Scientist: The target is a DUF930 domain-containing protein from an unclassified Mesorhizobium: MEIPTEEEARASLQAAKPSDWPNLQLSLGQCDKDTLGPGVRCAVDVTYDGLGGQKKRQSIVGFFKTPSGWMASLYQ

The starting nanobody is: QVQLVESGGGSVQAGGSLRLSCAASGVIDDNYMMGWFRQAPGKQREFVAAILLFDGYTYYADSVKGRFTITRDNAKNTMYLQMDSLKPEDTAVYYCNARELWASRGSPSYWGQGTQVTVSS

Modelled complex:
């Protein structure tokens, strides 16, 4: 089971939602084989700049590898 | 909105073949991944195969590699799953899925109602 690095996860999530994650930082939690897609599903902790200051969020993100790099699907 | 309708399910003997079709209506463009999932009684739904619409790149679960082939007819907005060398463990309800890769909130996905595949020994 191939899992993205934290930078690969950060970059792919940033690309999926470029305007929602100013100064996105990401920490990978548990990853399991995805049941909703071809790759892995990971719990992630994200930190980003939002209205009124820094925001922190726990999300569930699916990651899958393509020929051109990692892609992310935000589940939660 | 997107609606997905599966067809082509049925009963076959082990070693046989079936071809599933998934017809999509609504807006499906290169920003989608389409795929097949299956659920056997008492088990969790599992990934079977997927195809990226922008370049046609495909994915397969290990349990089906070499036996199943996913394809798409771009002109008809239809995806197919050719299932060869079927085994009793392939028995399940097969669901078509379409997922938008880029969306403003989340990655919305759409599911069909499923089609039964039964493989007897």
């Amino acid at each position: 089971m191939e899992i993205p690095t934290e930078e690969e996860a950060r970059a792919s999530l940033q690309a999926a939602k470029p305007s929602d994650w100013p100064n996105l930082q990401l920490s990978l939690g548990q990853c399991d084989k995805d049941t909703l897609g071809p790759g892995v599903r990971c719990a992630v902790d994200v930190t980003y700049d939002g209205l009124g200051g820094q925001k922190k969020r726990q999300s569930i993100v699916g990651f899958f590898k393509t020929p051109s790099g990692w892609m992310a699907s935000l589940y939660q | 909105q997107v609606q997905l309708v599966e067809s082509g399910g049925g009963s076959v003997q082990a070693g046989g073949s079936l071809r599933l079709s998934c017809a999509a209506s609504g807006v499906i463009d290169d920003n989608y991944m389409m795929g097949w999932f299956r659920q056997a009684p008492g088990k969790q739904r599992e990934f079977v195969a997927a195809i990226l619409l922008f370049d046609g790149y495909t994915y397969y679960a290990d349990s089906v590699k070499g036996r199943f082939t996913i394809t798409r007819d771009n002109a008809k907005n239809t995806m197919y799953l050719q299932m060869d060398s079927l085994k009793p463990e392939d028995t399940a309800v097969y669901y078509c899925n379409a997922r938008e890769l880029w969306a403003s909130r989340g990655s919305p996905s759409y599911w069909g109602q499923g089609t039964q595949v039964t493989v007897s020994s």

Numbering each chain sequentially, where do they meet?

Colleague: At target strands carrying F64 and M71 through Y75, and nearby loops. Binder M33, L52, Y59 and L101 gather around target F64, while framework F37 and F47 cover target T35 through P38. In CDR3, R99 and S107 hydrogen-bond to target Y75 and L74, respectively. All structures and binding effects here are predictions, not measurements, and may be mistaken.

Scientist: What does F54I+G56D+P108K do in the first trial?

Colleague: The predicted effect is positive, making this the incumbent, the best design so far and the base for further replacements. In CDR2, I54 loses the phenylalanine's contact with target M71, while D56 and CDR3's K108 make no lasting contact. However, binder R99 gains a hydrogen bond to target S73, and binder L101 engages target S73 and the L74 backbone. The benefit may therefore be indirect.

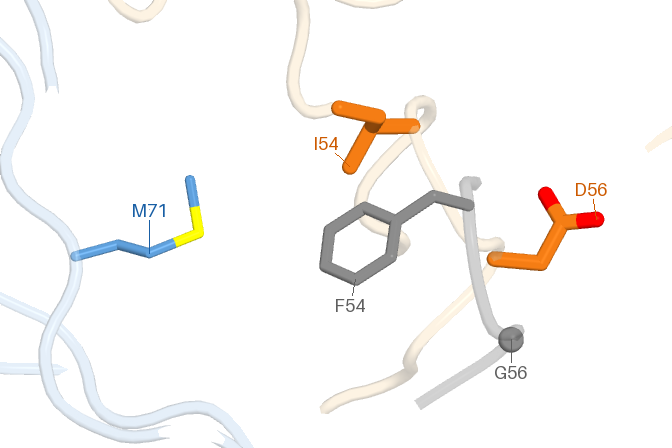
F54I+G56D near target M71, with old side chains gray, new ones orange and target residues blue. Dashes in these pictures mark polar contacts in a single prediction; the discussion ignores those that don't recur across predictions.

Scientist: What about M33L+L101K?

Colleague: It comes out far behind in the prediction. CDR1's M33 and CDR3's L101 both lie against target F64, and the variant cannot be placed reliably. Burying a lysine's charge beside that ring is plausibly costly, though M33L may contribute.

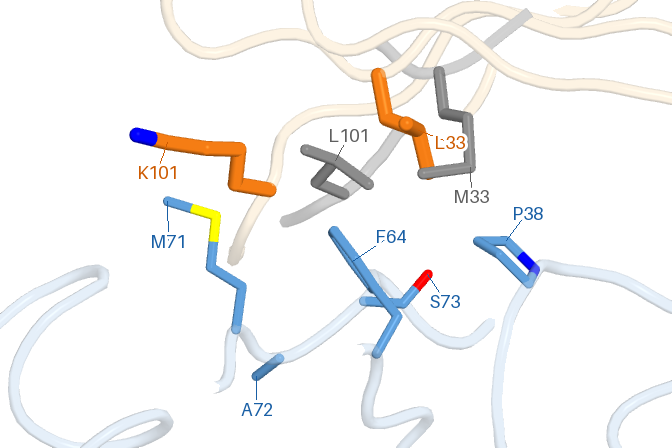
M33L+L101K with target P38, F64, M71 and S73.

Scientist: And L52V+Y59W, in CDR2?

Colleague: That is expected to reduce affinity. Binder L52 touches target F64, while binder Y59 meets target P38 and hydrogen-bonds to the K65 backbone. Valine may be too short or tryptophan too bulky, but there is no dependable new structure to tell.

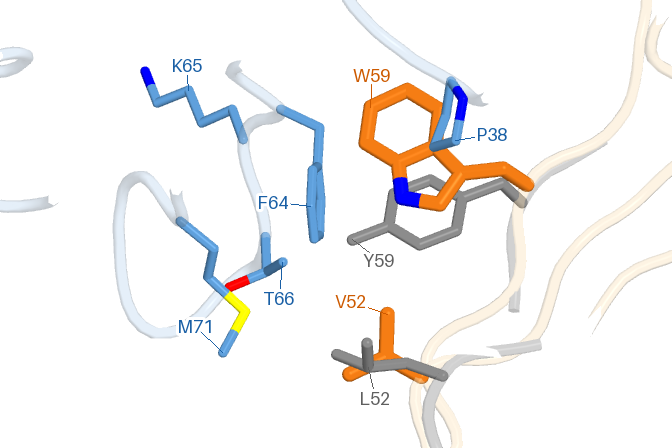
L52V+Y59W with target P38, F64 and K65.

Scientist: How does R99Q+L101H+G106N fare?

Colleague: The predicted effect is strongly negative. In the incumbent, R99 hydrogen-bonds to target S73, Y75 and the L36 backbone, and binder G106 grazes target L74 and Y75. The new arrangement is uncertain, but glutamine lacks arginine's reach and charge, and histidine may be too polar for leucine's place against target F64.

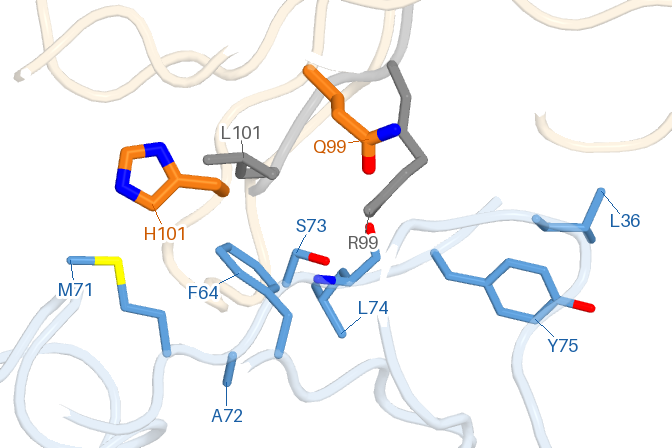
R99Q+L101H with target L36, F64, S73 and Y75.

Scientist: What happens with I28T+D55S+S104R?

Colleague: It comes out ahead in the prediction and becomes the incumbent. Positions 28 in CDR1 and 55 in CDR2 have no stable target contact before or after, and CDR3's new R104 only brushes target R57. The contacts do not explain this gain.

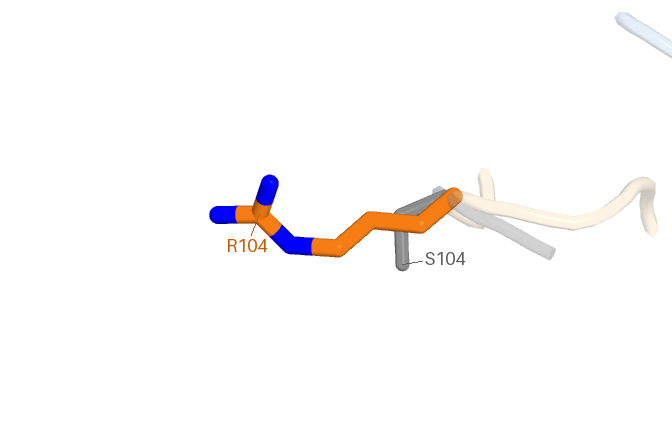
S104R, with no target residue near enough to draw.

Scientist: And Y59L+L101H+R104Q?

Colleague: Expected affinity falls sharply. Binder L59 touches target F64 instead of P38 and loses the K65 backbone bond. Binder H101 trades target F64, S73 and L74 for M71, while binder Q104 stays peripheral. Binder R99 also loses its bonds to target S73 and Y75, suggesting a disturbance beyond the replaced residues.

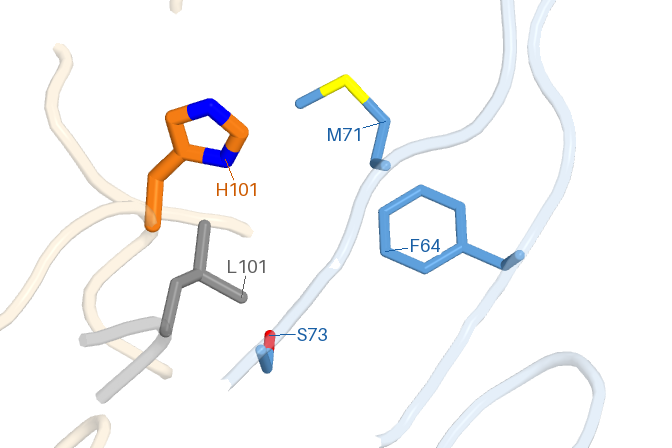
L101H with target F64, M71 and S73.

Scientist: What does Y57W+G106A give?

Colleague: A negative predicted effect. In CDR2, tryptophan keeps tyrosine's contact with target P67 but loses T66. Binder A106 still skims the target, yet binder L101 loses target S73 and the L74 backbone bond. The added methyl may shift CDR3, and new bonds to target K17 apparently do not compensate.

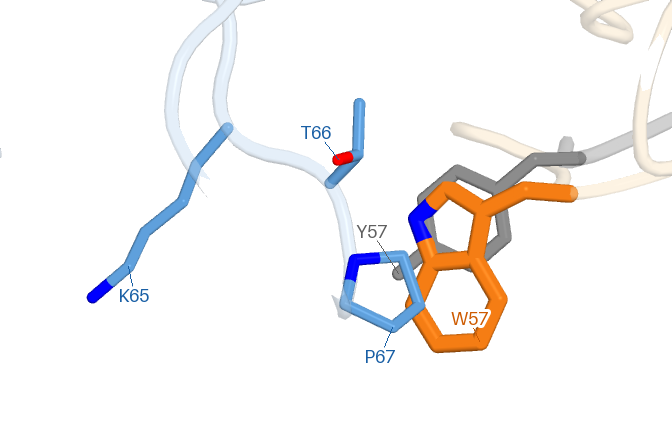
Y57W with target K65, T66 and P67.

Scientist: How about E100D+S109F, in CDR3?

Colleague: This pair is expected to enhance affinity, and both join the incumbent. Binder F109 rests against target L36 and Y75, where serine made no lasting contact, while position 100 remains unengaged. Covering those hydrophobic surfaces is a plausible benefit, though the trial does not isolate it. Other contacts shift too: binder W102 gains target M71 but loses W21, binder S107 bonds to target S73, and binder L101 loses its bond to target L74.

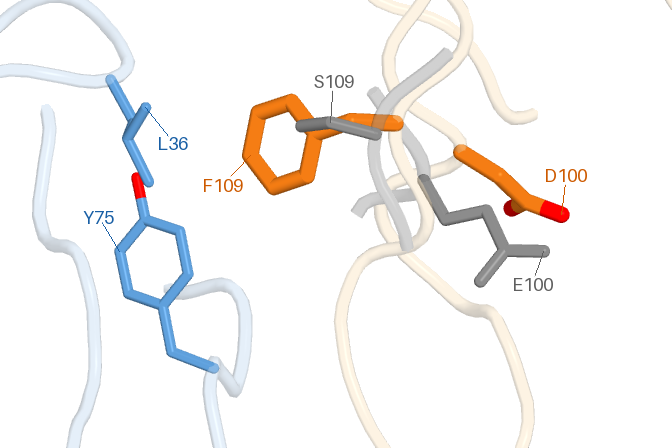
E100D+S109F with target L36 and Y75.

Scientist: What follows from L52R+Y57T+R99P?

Colleague: A large drop in predicted affinity. The original residues meet target F64, T66, P67 and Y75, and the variant has no trustworthy placement. Proline cannot reproduce arginine's hydrogen bond to target Y75, R52 would bring charge to a hydrophobic spot, and T57 offers less surface. Any of these could matter.

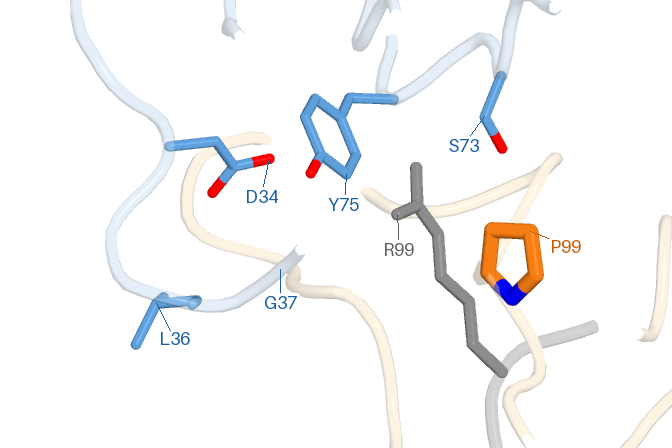
R99P with target L36, S73 and Y75.

Scientist: And Y59F+L101R+A103Y?

Colleague: The prediction puts it far behind. Binder F59 keeps target P38 but, lacking the hydroxyl, loses the K65 backbone bond. Binder position 103 loses its backbone bond to target K17. Binder R101 still touches target F64 and S73 and even bonds to the A72 backbone, so retaining contacts may not be enough when a charge comes with them.

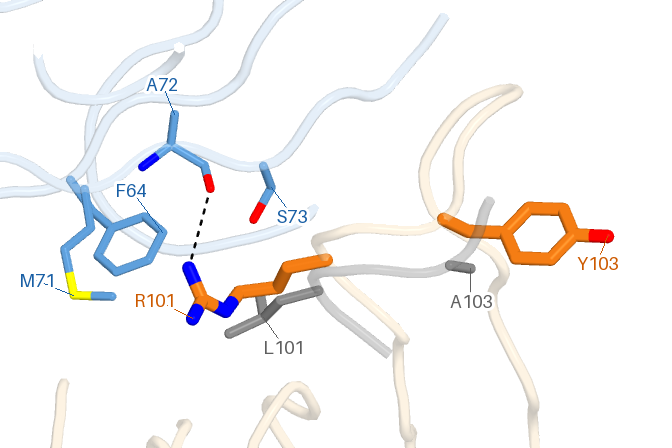
L101R+A103Y with target F64, M71, A72 and S73.

Scientist: Where does Y59L+R99F+R105K land?

Colleague: Far behind the incumbent in the prediction, with its geometry unresolved. Neither leucine nor phenylalanine can supply the old side-chain hydrogen bonds to target K65 and Y75, which may explain the loss. Binder R105 only grazes target Y75, making it a less obvious suspect.

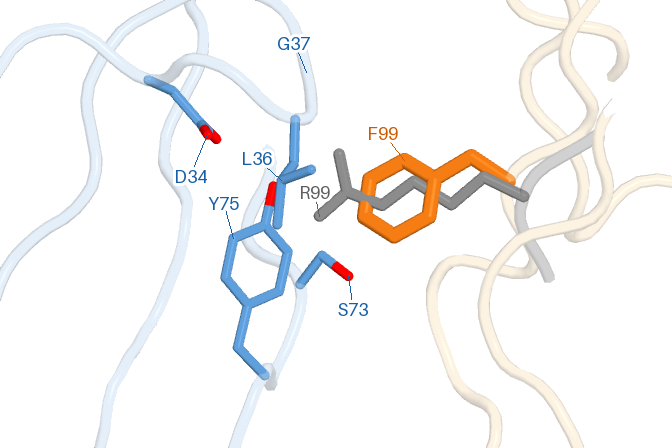
R99F with target L36, S73 and Y75.

Scientist: What about R99L+L101I?

Colleague: It is expected to reduce affinity greatly. Binder L99 loses the hydrogen bond to target Y75 and hardly reaches it. Binder I101 keeps its backbone bond to target S73 but moves from F64 to M71, and binder L52 also leaves target F64. Hydrophobicity alone seems insufficient at this pair of positions.

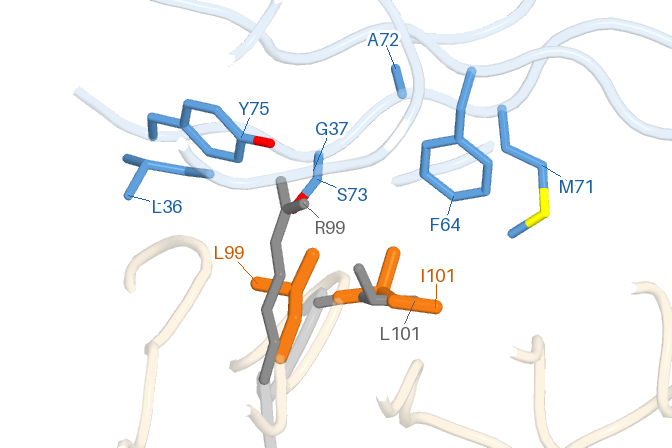
R99L+L101I with target F64, M71, S73 and Y75.

Scientist: How does Y57M+Y59N+R99W compare?

Colleague: Its predicted effect is strongly negative, and no reliable complex emerges. CDR2 gives up the aromatic rings lying against target T66, P67 and P38. Tryptophan at 99 can donate a hydrogen bond, but its rigid bulk may not meet target Y75 as flexible arginine does.

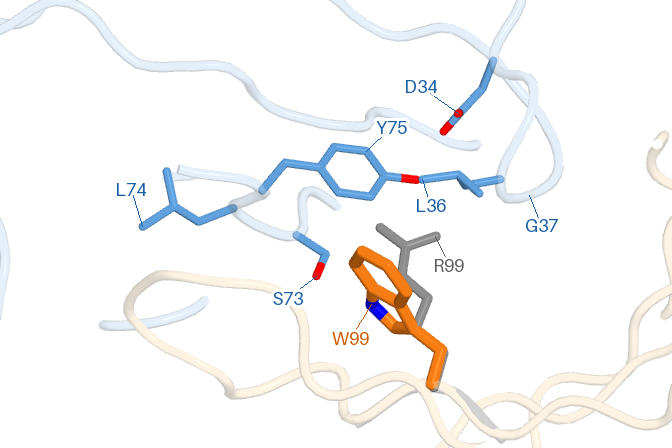
R99W, laid onto the earlier design's pose, with target L36, S73 and Y75.

Scientist: And M33N+G106P?

Colleague: Predicted affinity is much lower. Binder M33 contacts target P38 and F64, a nonpolar surface that probably suits asparagine poorly. Proline could also constrain CDR3 where glycine passes target L74 and Y75. Without a credible new structure, both remain inferences.

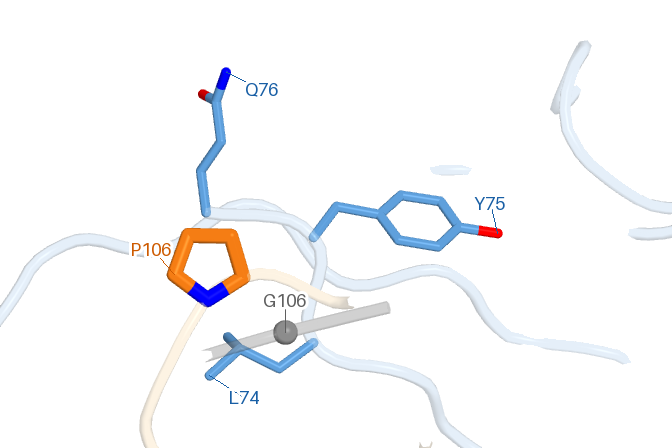
G106P with target L74, Y75 and Q76.

Scientist: What does Y57F+D100R+F109S do?

Colleague: It comes out behind in the prediction. Binder F57 keeps target P67 but loses T66, and binder R100 merely brushes target S73. Restoring serine at 109 removes the contacts with target L36 and Y75, and binder S107 loses its bond to target S73. That fits a useful role for F109 without proving it.

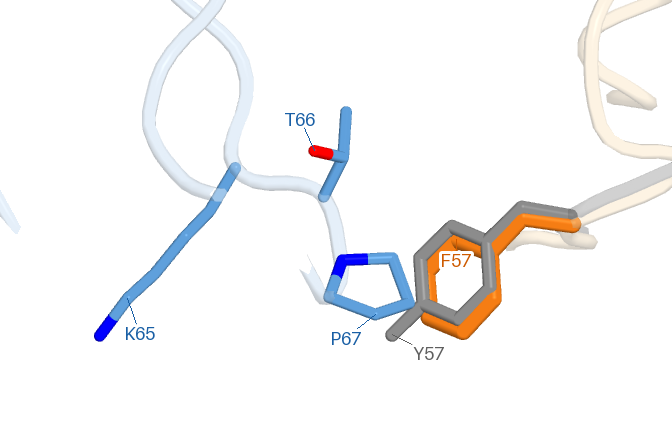
Y57F with target K65, T66 and P67.

Scientist: And M33L+L101Q+W102E?

Colleague: The predicted effect is large and negative. Binder L33 preserves contact with target P38 and F64, so suspicion falls more on CDR3. There, Q101 leaves target F64 and S73 for M71, and E102 loses tryptophan's contacts with target A16, K17, M71 and S73. Binder S107 also loses its backbone pairing with target L74. Polar side chains may fail to seat this loop.

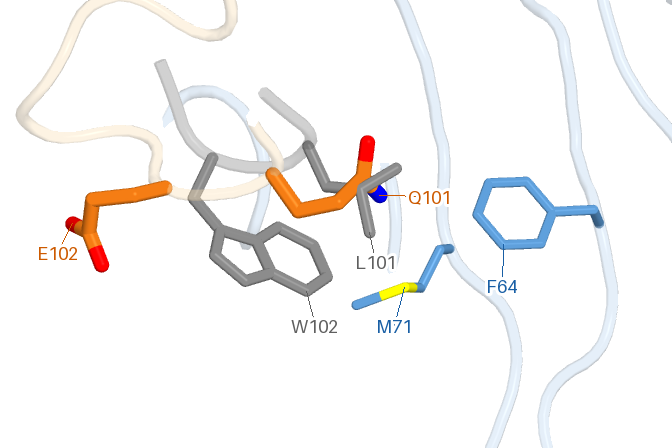
L101Q+W102E with target F64 and M71, the old binder laid onto the new pose.

Scientist: Which design is best overall?

Colleague: The one carrying I28T+F54I+D55S+G56D+E100D+S104R+P108K+S109F. It comes out far ahead of the start in the prediction, with a confidently modelled interface. Its sequence is: QVQLVESGGGSVQAGGSLRLSCAASGVTDDNYMMGWFRQAPGKQREFVAAILLISDYTYYADSVKGRFTITRDNAKNTMYLQMDSLKPEDTAVYYCNARDLWARRGSKFYWGQGTQVTVSS

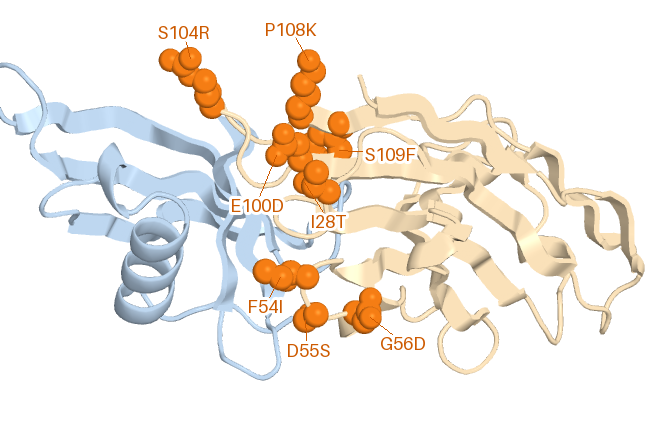
The final complex, with the target pale blue, the binder pale orange and side chains that differ from the start as orange spheres.

Scientist: So what does this target want from a binder?

Colleague: The predictions favor hydrophobic cover for target F64 from binder M33, L52 and L101, with framework F37 and F47 against target L36 through P38. They favor tyrosines in CDR2, with Y57 against target T66 and P67 and Y59 bonding to the target's K65 backbone. In CDR3, they favor a long hydrogen-bond donor, R99, at target Y75, a small polar S107 at target S73 and L74, and backbone bonds to target K17. Aromatic rings complete the interface: binder W102 against target A16, M71 and S73, and binder F109 against target L36 and Y75.

They disfavor variants that put polar or charged groups beside target F64, or replace binder Y57, Y59, R99, L101 or the flexible G106. Those replacements all come in combinations, so individual blame is uncertain. The predicted gains come from keeping that core and changing mostly positions with little previous target contact.